# Shaping a minibinder for an RNase H family protein

An arginine, long-armed and positively charged, sits in a loop just beyond a strand bearing methionine and isoleucine. It is the landmark of this site on an RNase H family protein from Fervidobacteriaceae, and a leucine-rich helix lies nearby.

Target sequence: MKIYVDGSYNESLNLAGYAFAVVENEEIKFAQKEAMILRNGNSVTAELIGVIKALEYCQNQGIQEVTIIHDYNEIPMFAFSYRKTKNPSINSYVRKLREMRETIKVSFLKVKAHTDDRFNNYVDELSRKSIEEFLERLLKNKNNSKHSLENR

Starting binder sequence: MSQEEEAEEWVENFLDKLLKELKKSGDPEAAEKIIKEAEEPLSRLAYLSFKNGEDIKFPLSFEQ

Predicted starting complex, target first:
């Protein structure tokens, strides 16, 4: 099974967005995007969250082996390194990633340089859209605000 | 500055930015209401974030 992952970060608003797409037989079978507030986020953090969410999808589906297709060299480095970073958010997500790798056989494949991979382009666009859509949904729910920002 | 004071300052600054962004395309009264309702839960999460060195993960669901 192949899952494409990407992340985006809006620094001025502390908003991270990720997307992942499950690809089978050159078709997207499932895709997910989300945005969230991250105080100490960046694009790498957002992509790490996307990997974690893709692996949670695998757990929920009973998938025990997956290839994560990504665009950043740092993802495999975090997955297989014991080094801590100066960013405590990254350290927290790396710990979660290593934990999930105990139950799922995960391989990482970087998108080939100088190729126009349509699935990588798709998740890149989705990750940016997740941030835009987060803001739009807040605005559309203005008359029903008691549901919009509550933690349940 | 204490971690509580740092968290409070961060929340105040973040909510001010969010309010300005919401007002660009929305009703100012609805935007103010959203900010008022978010303040207490975000303050709790921000304090924990500063205390534990963890991220803030605010609710993303707008379910009915």

All structures and binding effects here come from computation, not from experiment. The starting 64-residue minibinder cannot be placed on the target with confidence. Mutations always refer to the binder, and each candidate is built from, and compared with, the best design so far.

## 1. F14Y/A38F/F62P

These mutations fall in the first helix, the second helix and the C-terminal loop, respectively, where the original residues have no reliable contacts to describe. The candidate is a better predicted binder and becomes the best design so far.

Y14 lies against target L13, N14 and I37 and hydrogen-bonds to the L13 backbone. F38 meets target L138, while P62 finds no lasting partner. The aromatic rings plausibly anchor the helices on nonpolar surface, but no single mutation can be credited.

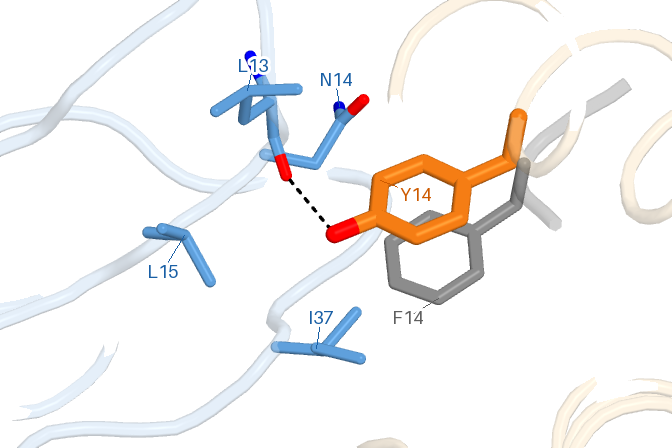
F14Y near target L13, N14, L15 and I37, with the old side chain in gray, the new one in orange and target residues in blue. Dashes in these pictures mark polar contacts in a single prediction; the text counts only contacts that most of the models share.

## 2. K57P

K57, in the binder's loop, only grazes target I37. Proline here is expected to enhance affinity greatly, and it is carried forward.

P57 nestles against target M36, L38 and Y93, and binder D55 now reaches target R39. A compact nonpolar ring probably suits this patch better than a flexible, charged lysine, and it may also stiffen the loop in a useful shape.

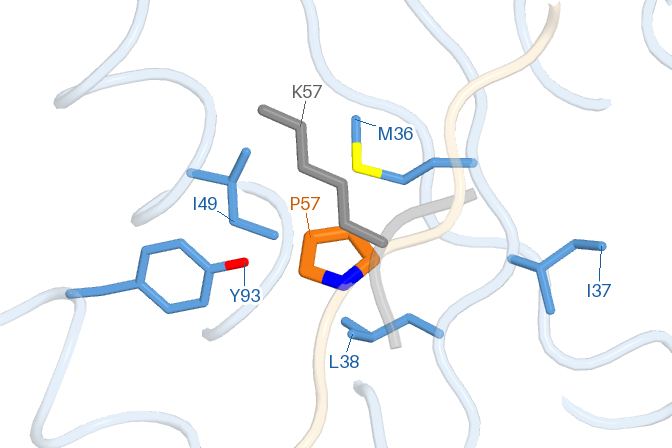
K57P near target M36, I37, L38 and Y93, with the old binder laid onto the new pose.

## 3. L42S

L42, in the second helix, makes only glancing contact with target I37. The serine candidate is predicted to bind far worse and is dropped.

It can no longer be docked reliably. So small a lost contact hardly explains that; the leucine may instead support the binder's own hydrophobic core.

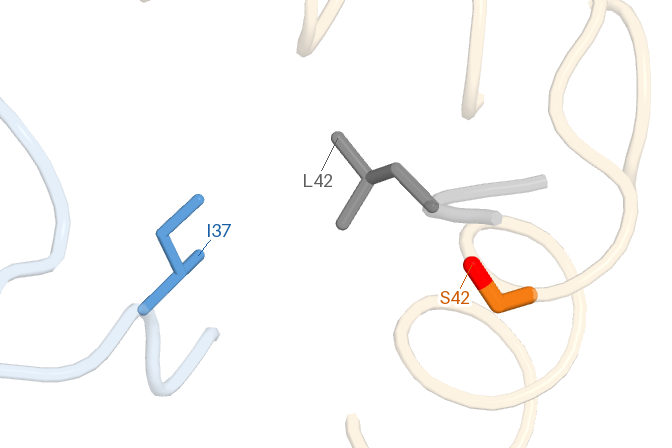
L42S near target I37, with the variant laid onto the earlier design's pose.

## 4. Y14W/E37N/F58L

Binder Y14 touches target L13, N14 and I37, and binder E37 forms a salt bridge with target K142. F58, in the loop, rests against target I37 and shares a backbone hydrogen bond with it. The predicted effect of the three mutations is negative, so none is kept.

The binder repositions. W14 keeps the hydrogen bond to target L13 but leaves N14, binder N37 has no stable partner, and L58 touches target I37 without the backbone bond. P57 also comes off target M36 and L38. Any of these losses could contribute.

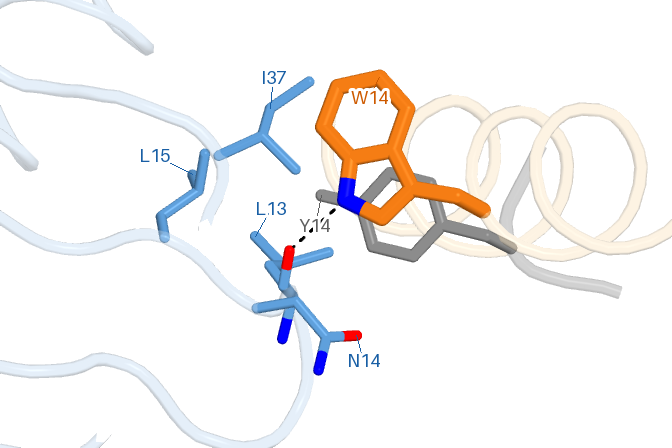
Y14W with target L13, N14, L15 and I37.

## 5. W10F

W10, in the first helix, lies against target R39. Although the replacement is also aromatic, it is predicted to be strongly deleterious, and tryptophan stays.

F10 still touches the arginine, and binder S49 and E54 even gain hydrogen bonds to it, so the contacts do not account for the result. The larger, more electron-rich indole may simply be a better partner for a guanidinium group.

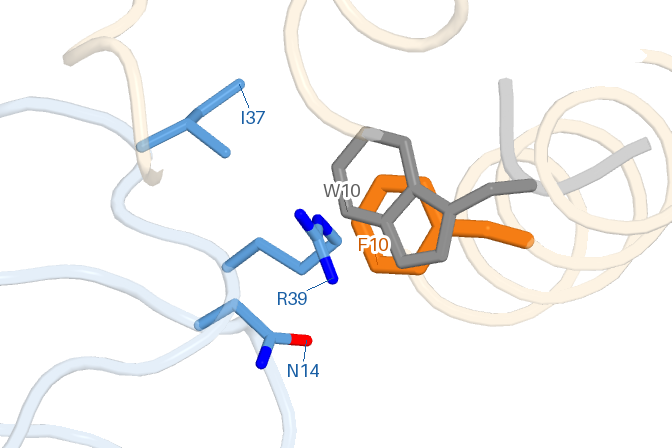
W10F with target N14, I37 and R39.

## 6. F50D

F50, in the second helix, also leans on target R39. Aspartate is predicted to be neutral and is not adopted.

D50 forms a salt bridge with the arginine, but binder D55 loses its contact with that residue, including a hydrogen bond to its backbone. The new ion pair seems merely to offset what is given up.

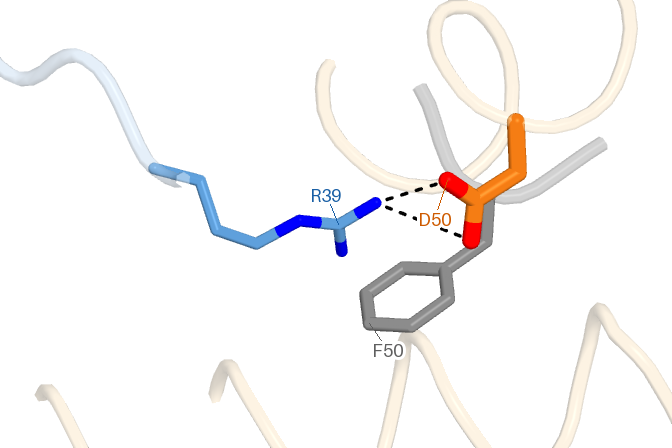
F50D beside target R39.

## 7. A30F

A30, in the second helix, sits at the fringe of target L139, K142 and N143. The phenylalanine candidate is a poorer predicted binder, so alanine remains.

F30 reaches target N141 and K142, but the binder moves: L22 parts from target L135, and I34 from target L139 and K142. The bulky ring probably props the helices away from the target, trading leucine contacts for less suitable polar ones.

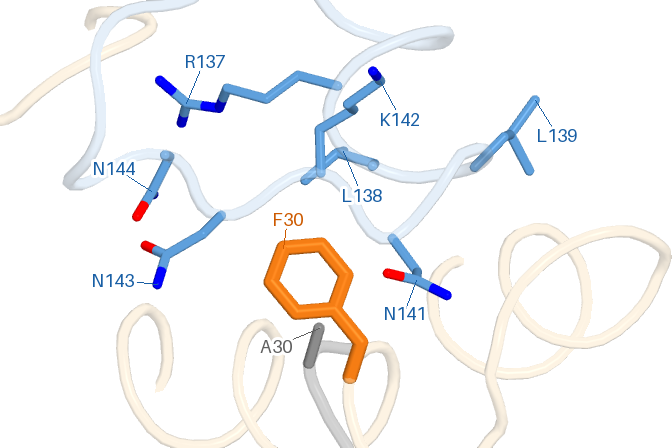
A30F beside the target segment from R137 to N144.

## 8. P59K

P59, in the loop, brushes target E34, A35 and M36. With lysine there, the design is predicted to bind better, and it takes over as the best design so far.

K59 runs along target E34 and M36 and forms salt bridges with target E34 and E150, despite the like charge of target K53 nearby. As the binder resettles, L18 meets target L138, and L60 and S61 engage target R137. Binder L22 loses target L135, and binder E37 its salt bridge. Charge complementarity and a freer backbone may both help.

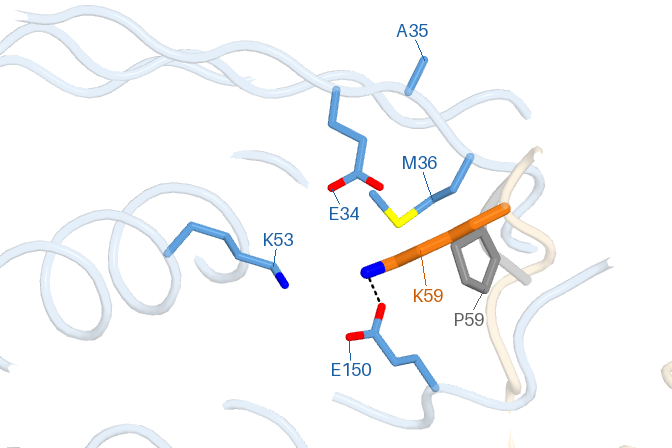
P59K with target E34, A35, M36, K53 and E150.

## 9. F58N

F58 contacts target I37 and H147 and holds its backbone hydrogen bond with I37. Asparagine is expected to reduce affinity sharply and is discarded.

In the altered binding mode, N58 only skims target E34 and K53, and the backbone bond is gone. Binder D55 leaves target N40 and S89, and L60 trades target F134 for I37. The phenyl ring apparently keeps the loop in register with the target strand.

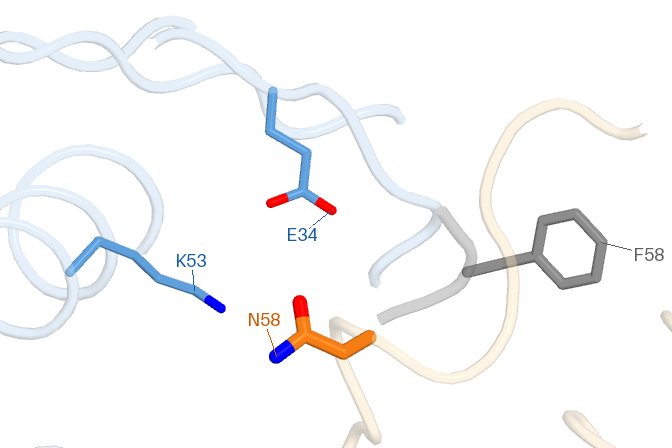
F58N near target E34 and K53, with the old binder laid onto the new pose.

## 10. E21L

E21, in the first helix, rests against target L13. Leucine leaves predicted binding about the same, so glutamate is retained.

L21 touches the same residue, and a few contacts appear elsewhere, including binder K17 with target S12. The aliphatic stem of glutamate may already supply what this spot needs.

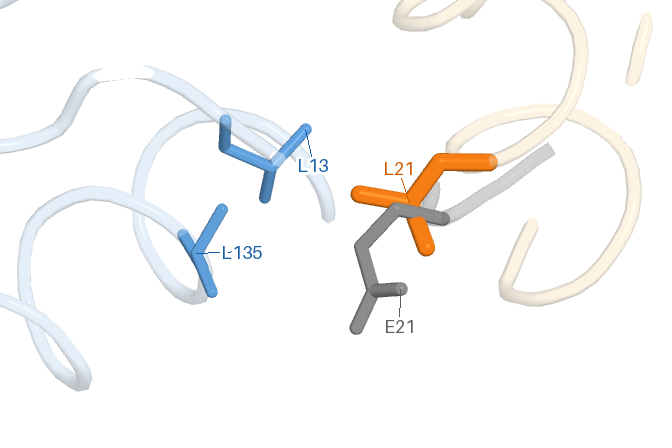
E21L with target L13 and L135.

## 11. P57T

P57 now contacts target M36, L38 and N151. The predicted effect of threonine is negative, and proline is kept.

T57 holds on to M36 alone, and binder I56 replaces D55 as a partner of target R39. Like the original lysine, threonine lacks the ring that seems to fit this patch and constrain the loop.

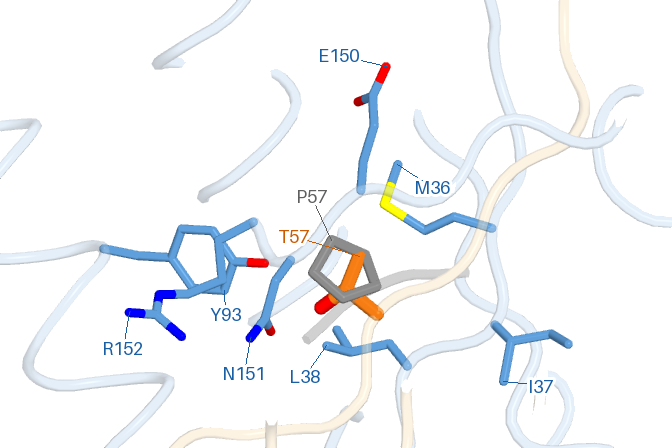
P57T with target M36, I37, L38, Y93 and N151.

## 12. L18F/E21D/P41N

In the first helix, L18 touches target L138 and E21 touches target L13; in the second, P41 lies against target S145 and H147. This combination is a far poorer predicted binder and goes no further.

No dependable arrangement of the complex emerges. Crowding at position 18, shorter reach at 21 or a changed helix shape at 41 could each be responsible, and this candidate cannot separate them.

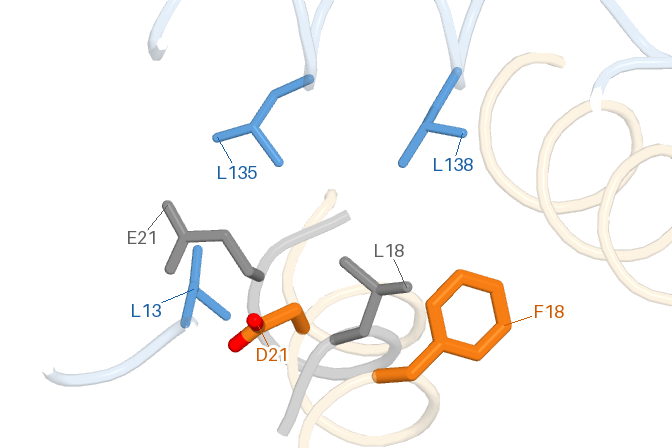
L18F and E21D near target L13, L135 and L138, with the variant laid onto the earlier design's pose.

## 13. W10D

Here the tryptophan lying against target R39 becomes aspartate. The mutation is predicted to be strongly deleterious and is rejected.

Although aspartate could in principle pair with arginine, the binder no longer settles into a credible position. Taken with W10F, this suggests that position 10 needs the broad indole surface, for which neither a smaller ring nor an opposite charge substitutes.

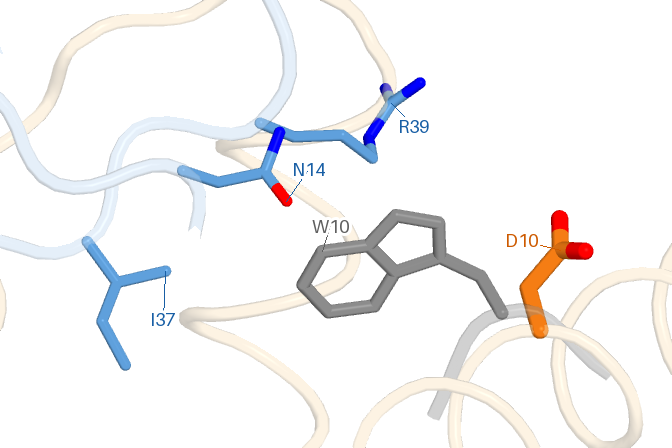
W10D near target N14, I37 and R39, with the variant laid onto the earlier design's pose.

## 14. L18Y

This time L18, the partner of target L138, is mutated alone. Tyrosine is expected to reduce affinity severely, so leucine stays.

The placement of the binder becomes uncertain. Both candidates with an aromatic residue here behave this way, which suggests a space too tight for a ring, although only tyrosine is tested in isolation.

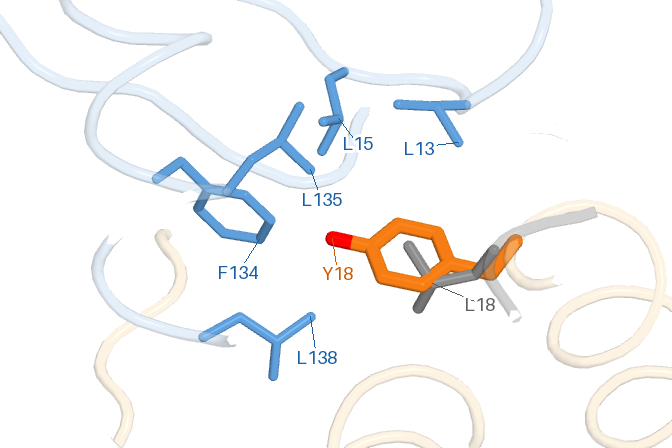
L18Y with target L13, L15, F134, L135 and L138.

## 15. E63D

E63, near the binder's C-terminus, forms a salt bridge with target R137. Shortening it to aspartate is predicted to be neutral, and the best design so far is unchanged.

D63 scarcely reaches the arginine. An ion pair on a chain end, probably mobile and well solvated, appears to be worth little.

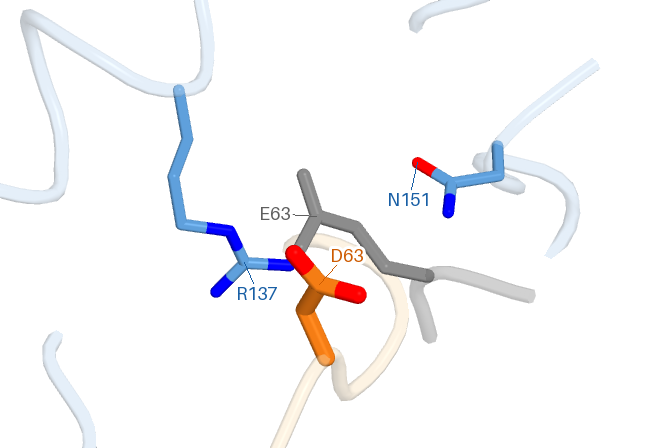
E63D with target R137 and N151.

## 16. I34S

Binder I34, in the second helix, sits against target L138 and L139. Serine is predicted to be beneficial, and this candidate becomes the best design so far.

S34 hydrogen-bonds to the backbone of target L138. Binder L22 regains target L135, while D55 loses target S89. A small hydroxyl side chain may satisfy an exposed carbonyl at the end of the target helix while letting the binder sit closer.

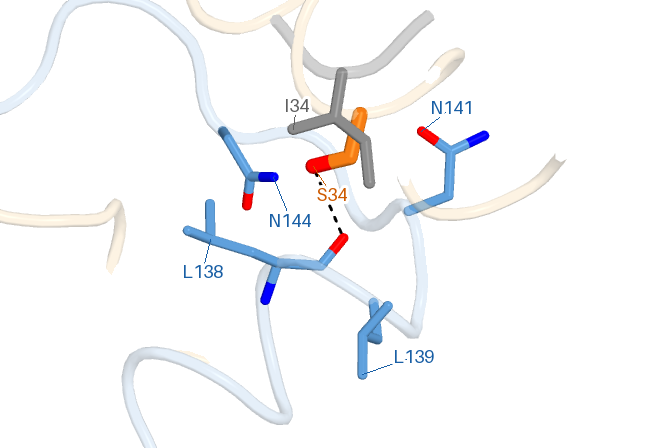
I34S with target L138, L139, N141 and N144.

## 17. E37N

Binder E37 is by now only loosely associated with target N141 and K142. Asparagine makes no appreciable difference to predicted affinity and is not carried forward.

N37 gains a hydrogen bond to target N141, which at this edge probably just replaces one to water. The result does not clear E37N in candidate 4, where the glutamate still had a salt bridge to lose.

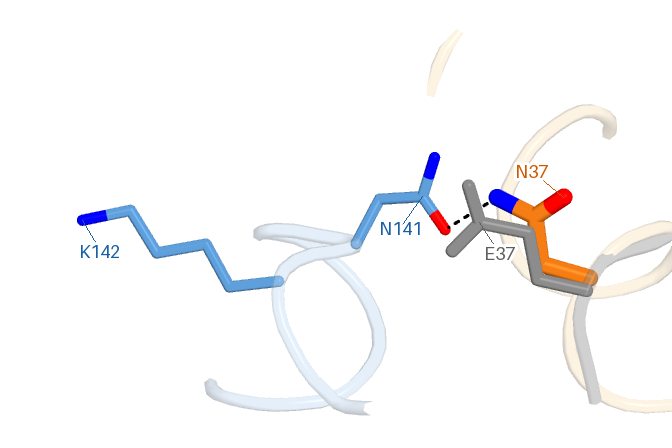
E37N with target N141 and K142.

## 18. F58L

F58, which lies against target I37 and bonds to its backbone, is now changed to leucine on its own. The candidate is predicted to bind much worse and is set aside.

L58 has no persistent target contact, and the whole binder is displaced: Y14 leaves target N14, L22 leaves target L135, and F38 leaves target I37. Since both leucine and asparagine lose the backbone bond, the loop likely depends on the size and flat shape of phenylalanine, beyond mere hydrophobicity.

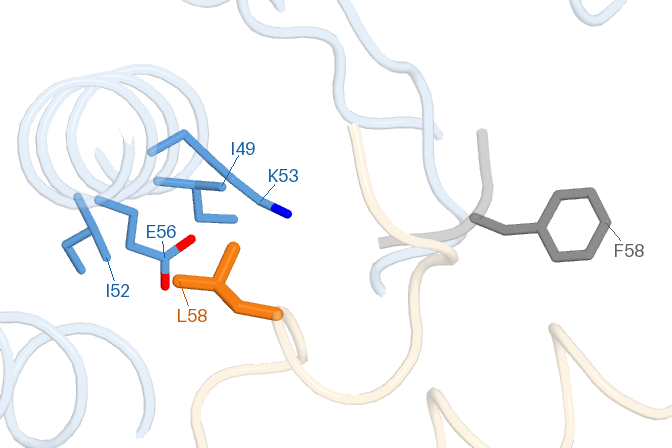
F58L near target I49, I52, K53 and E56, with the old binder laid onto the new pose.

## 19. A30K/F58L/E63N

A30 and E63 lightly touch target L139 and R137, respectively, while F58 holds target I37. The predicted effect is strongly negative, and the mutations are not kept.

K30 remains marginal, and neither L58 nor N63 finds a steady partner. The binder slips much as it does with F58L alone, so that mutation is probably enough to explain the result.

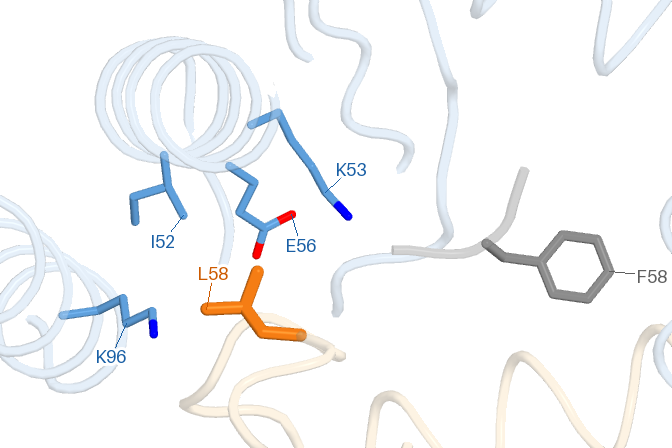
F58L near target I52, K53, E56 and K96, with the old binder laid onto the new pose.

## What the target wants

The best design overall is candidate 16, which carries F14Y/I34S/A38F/K57P/P59K/F62P. It is a far better predicted binder than the start, with a confidently modelled interface.

Final binder sequence: MSQEEEAEEWVENYLDKLLKELKKSGDPEAAEKSIKEFEEPLSRLAYLSFKNGEDIPFKLSPEQ

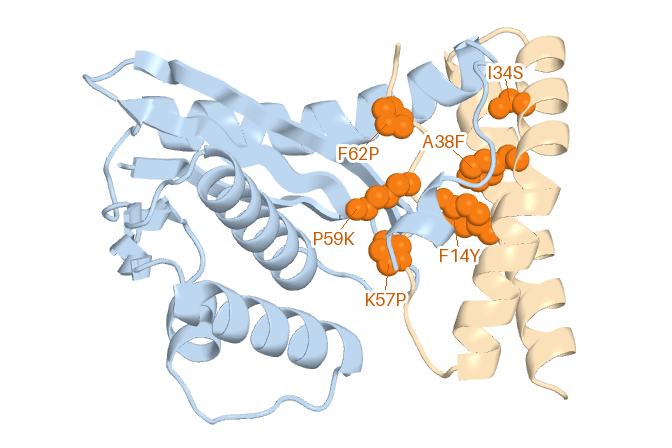
The final complex, with the target in pale blue, the binder in pale orange and side chains that differ from the start as orange spheres.

The predictions favor a binder loop laid along the target strand. Proline at 57 fits target M36 and L38, phenylalanine at 58 accompanies a backbone bond to target I37, and lysine at 59 lies along target E34 and M36, although its salt bridges do not persist in the final model. On either side, binder D55 bonds to the backbone of target R39 and N40, and binder L60 and S61 engage target R137.

In the binder's helices, the predictions favor tryptophan at 10 against target R39, leucine at 18 against target L138, and serine at 34 bonding to the L138 backbone. Binder Y14, L22 and F38 extend the nonpolar contact, though their individual contributions are not isolated.

The changes to avoid are smaller residues at 10 or 58, loss of proline at 57, aromatic bulk at 18 or 30, and serine in place of leucine at 42. Positions 21, 37, 50 and 63 tolerate the single mutations tried, but a new salt bridge or hydrogen bond among them brings no predicted gain.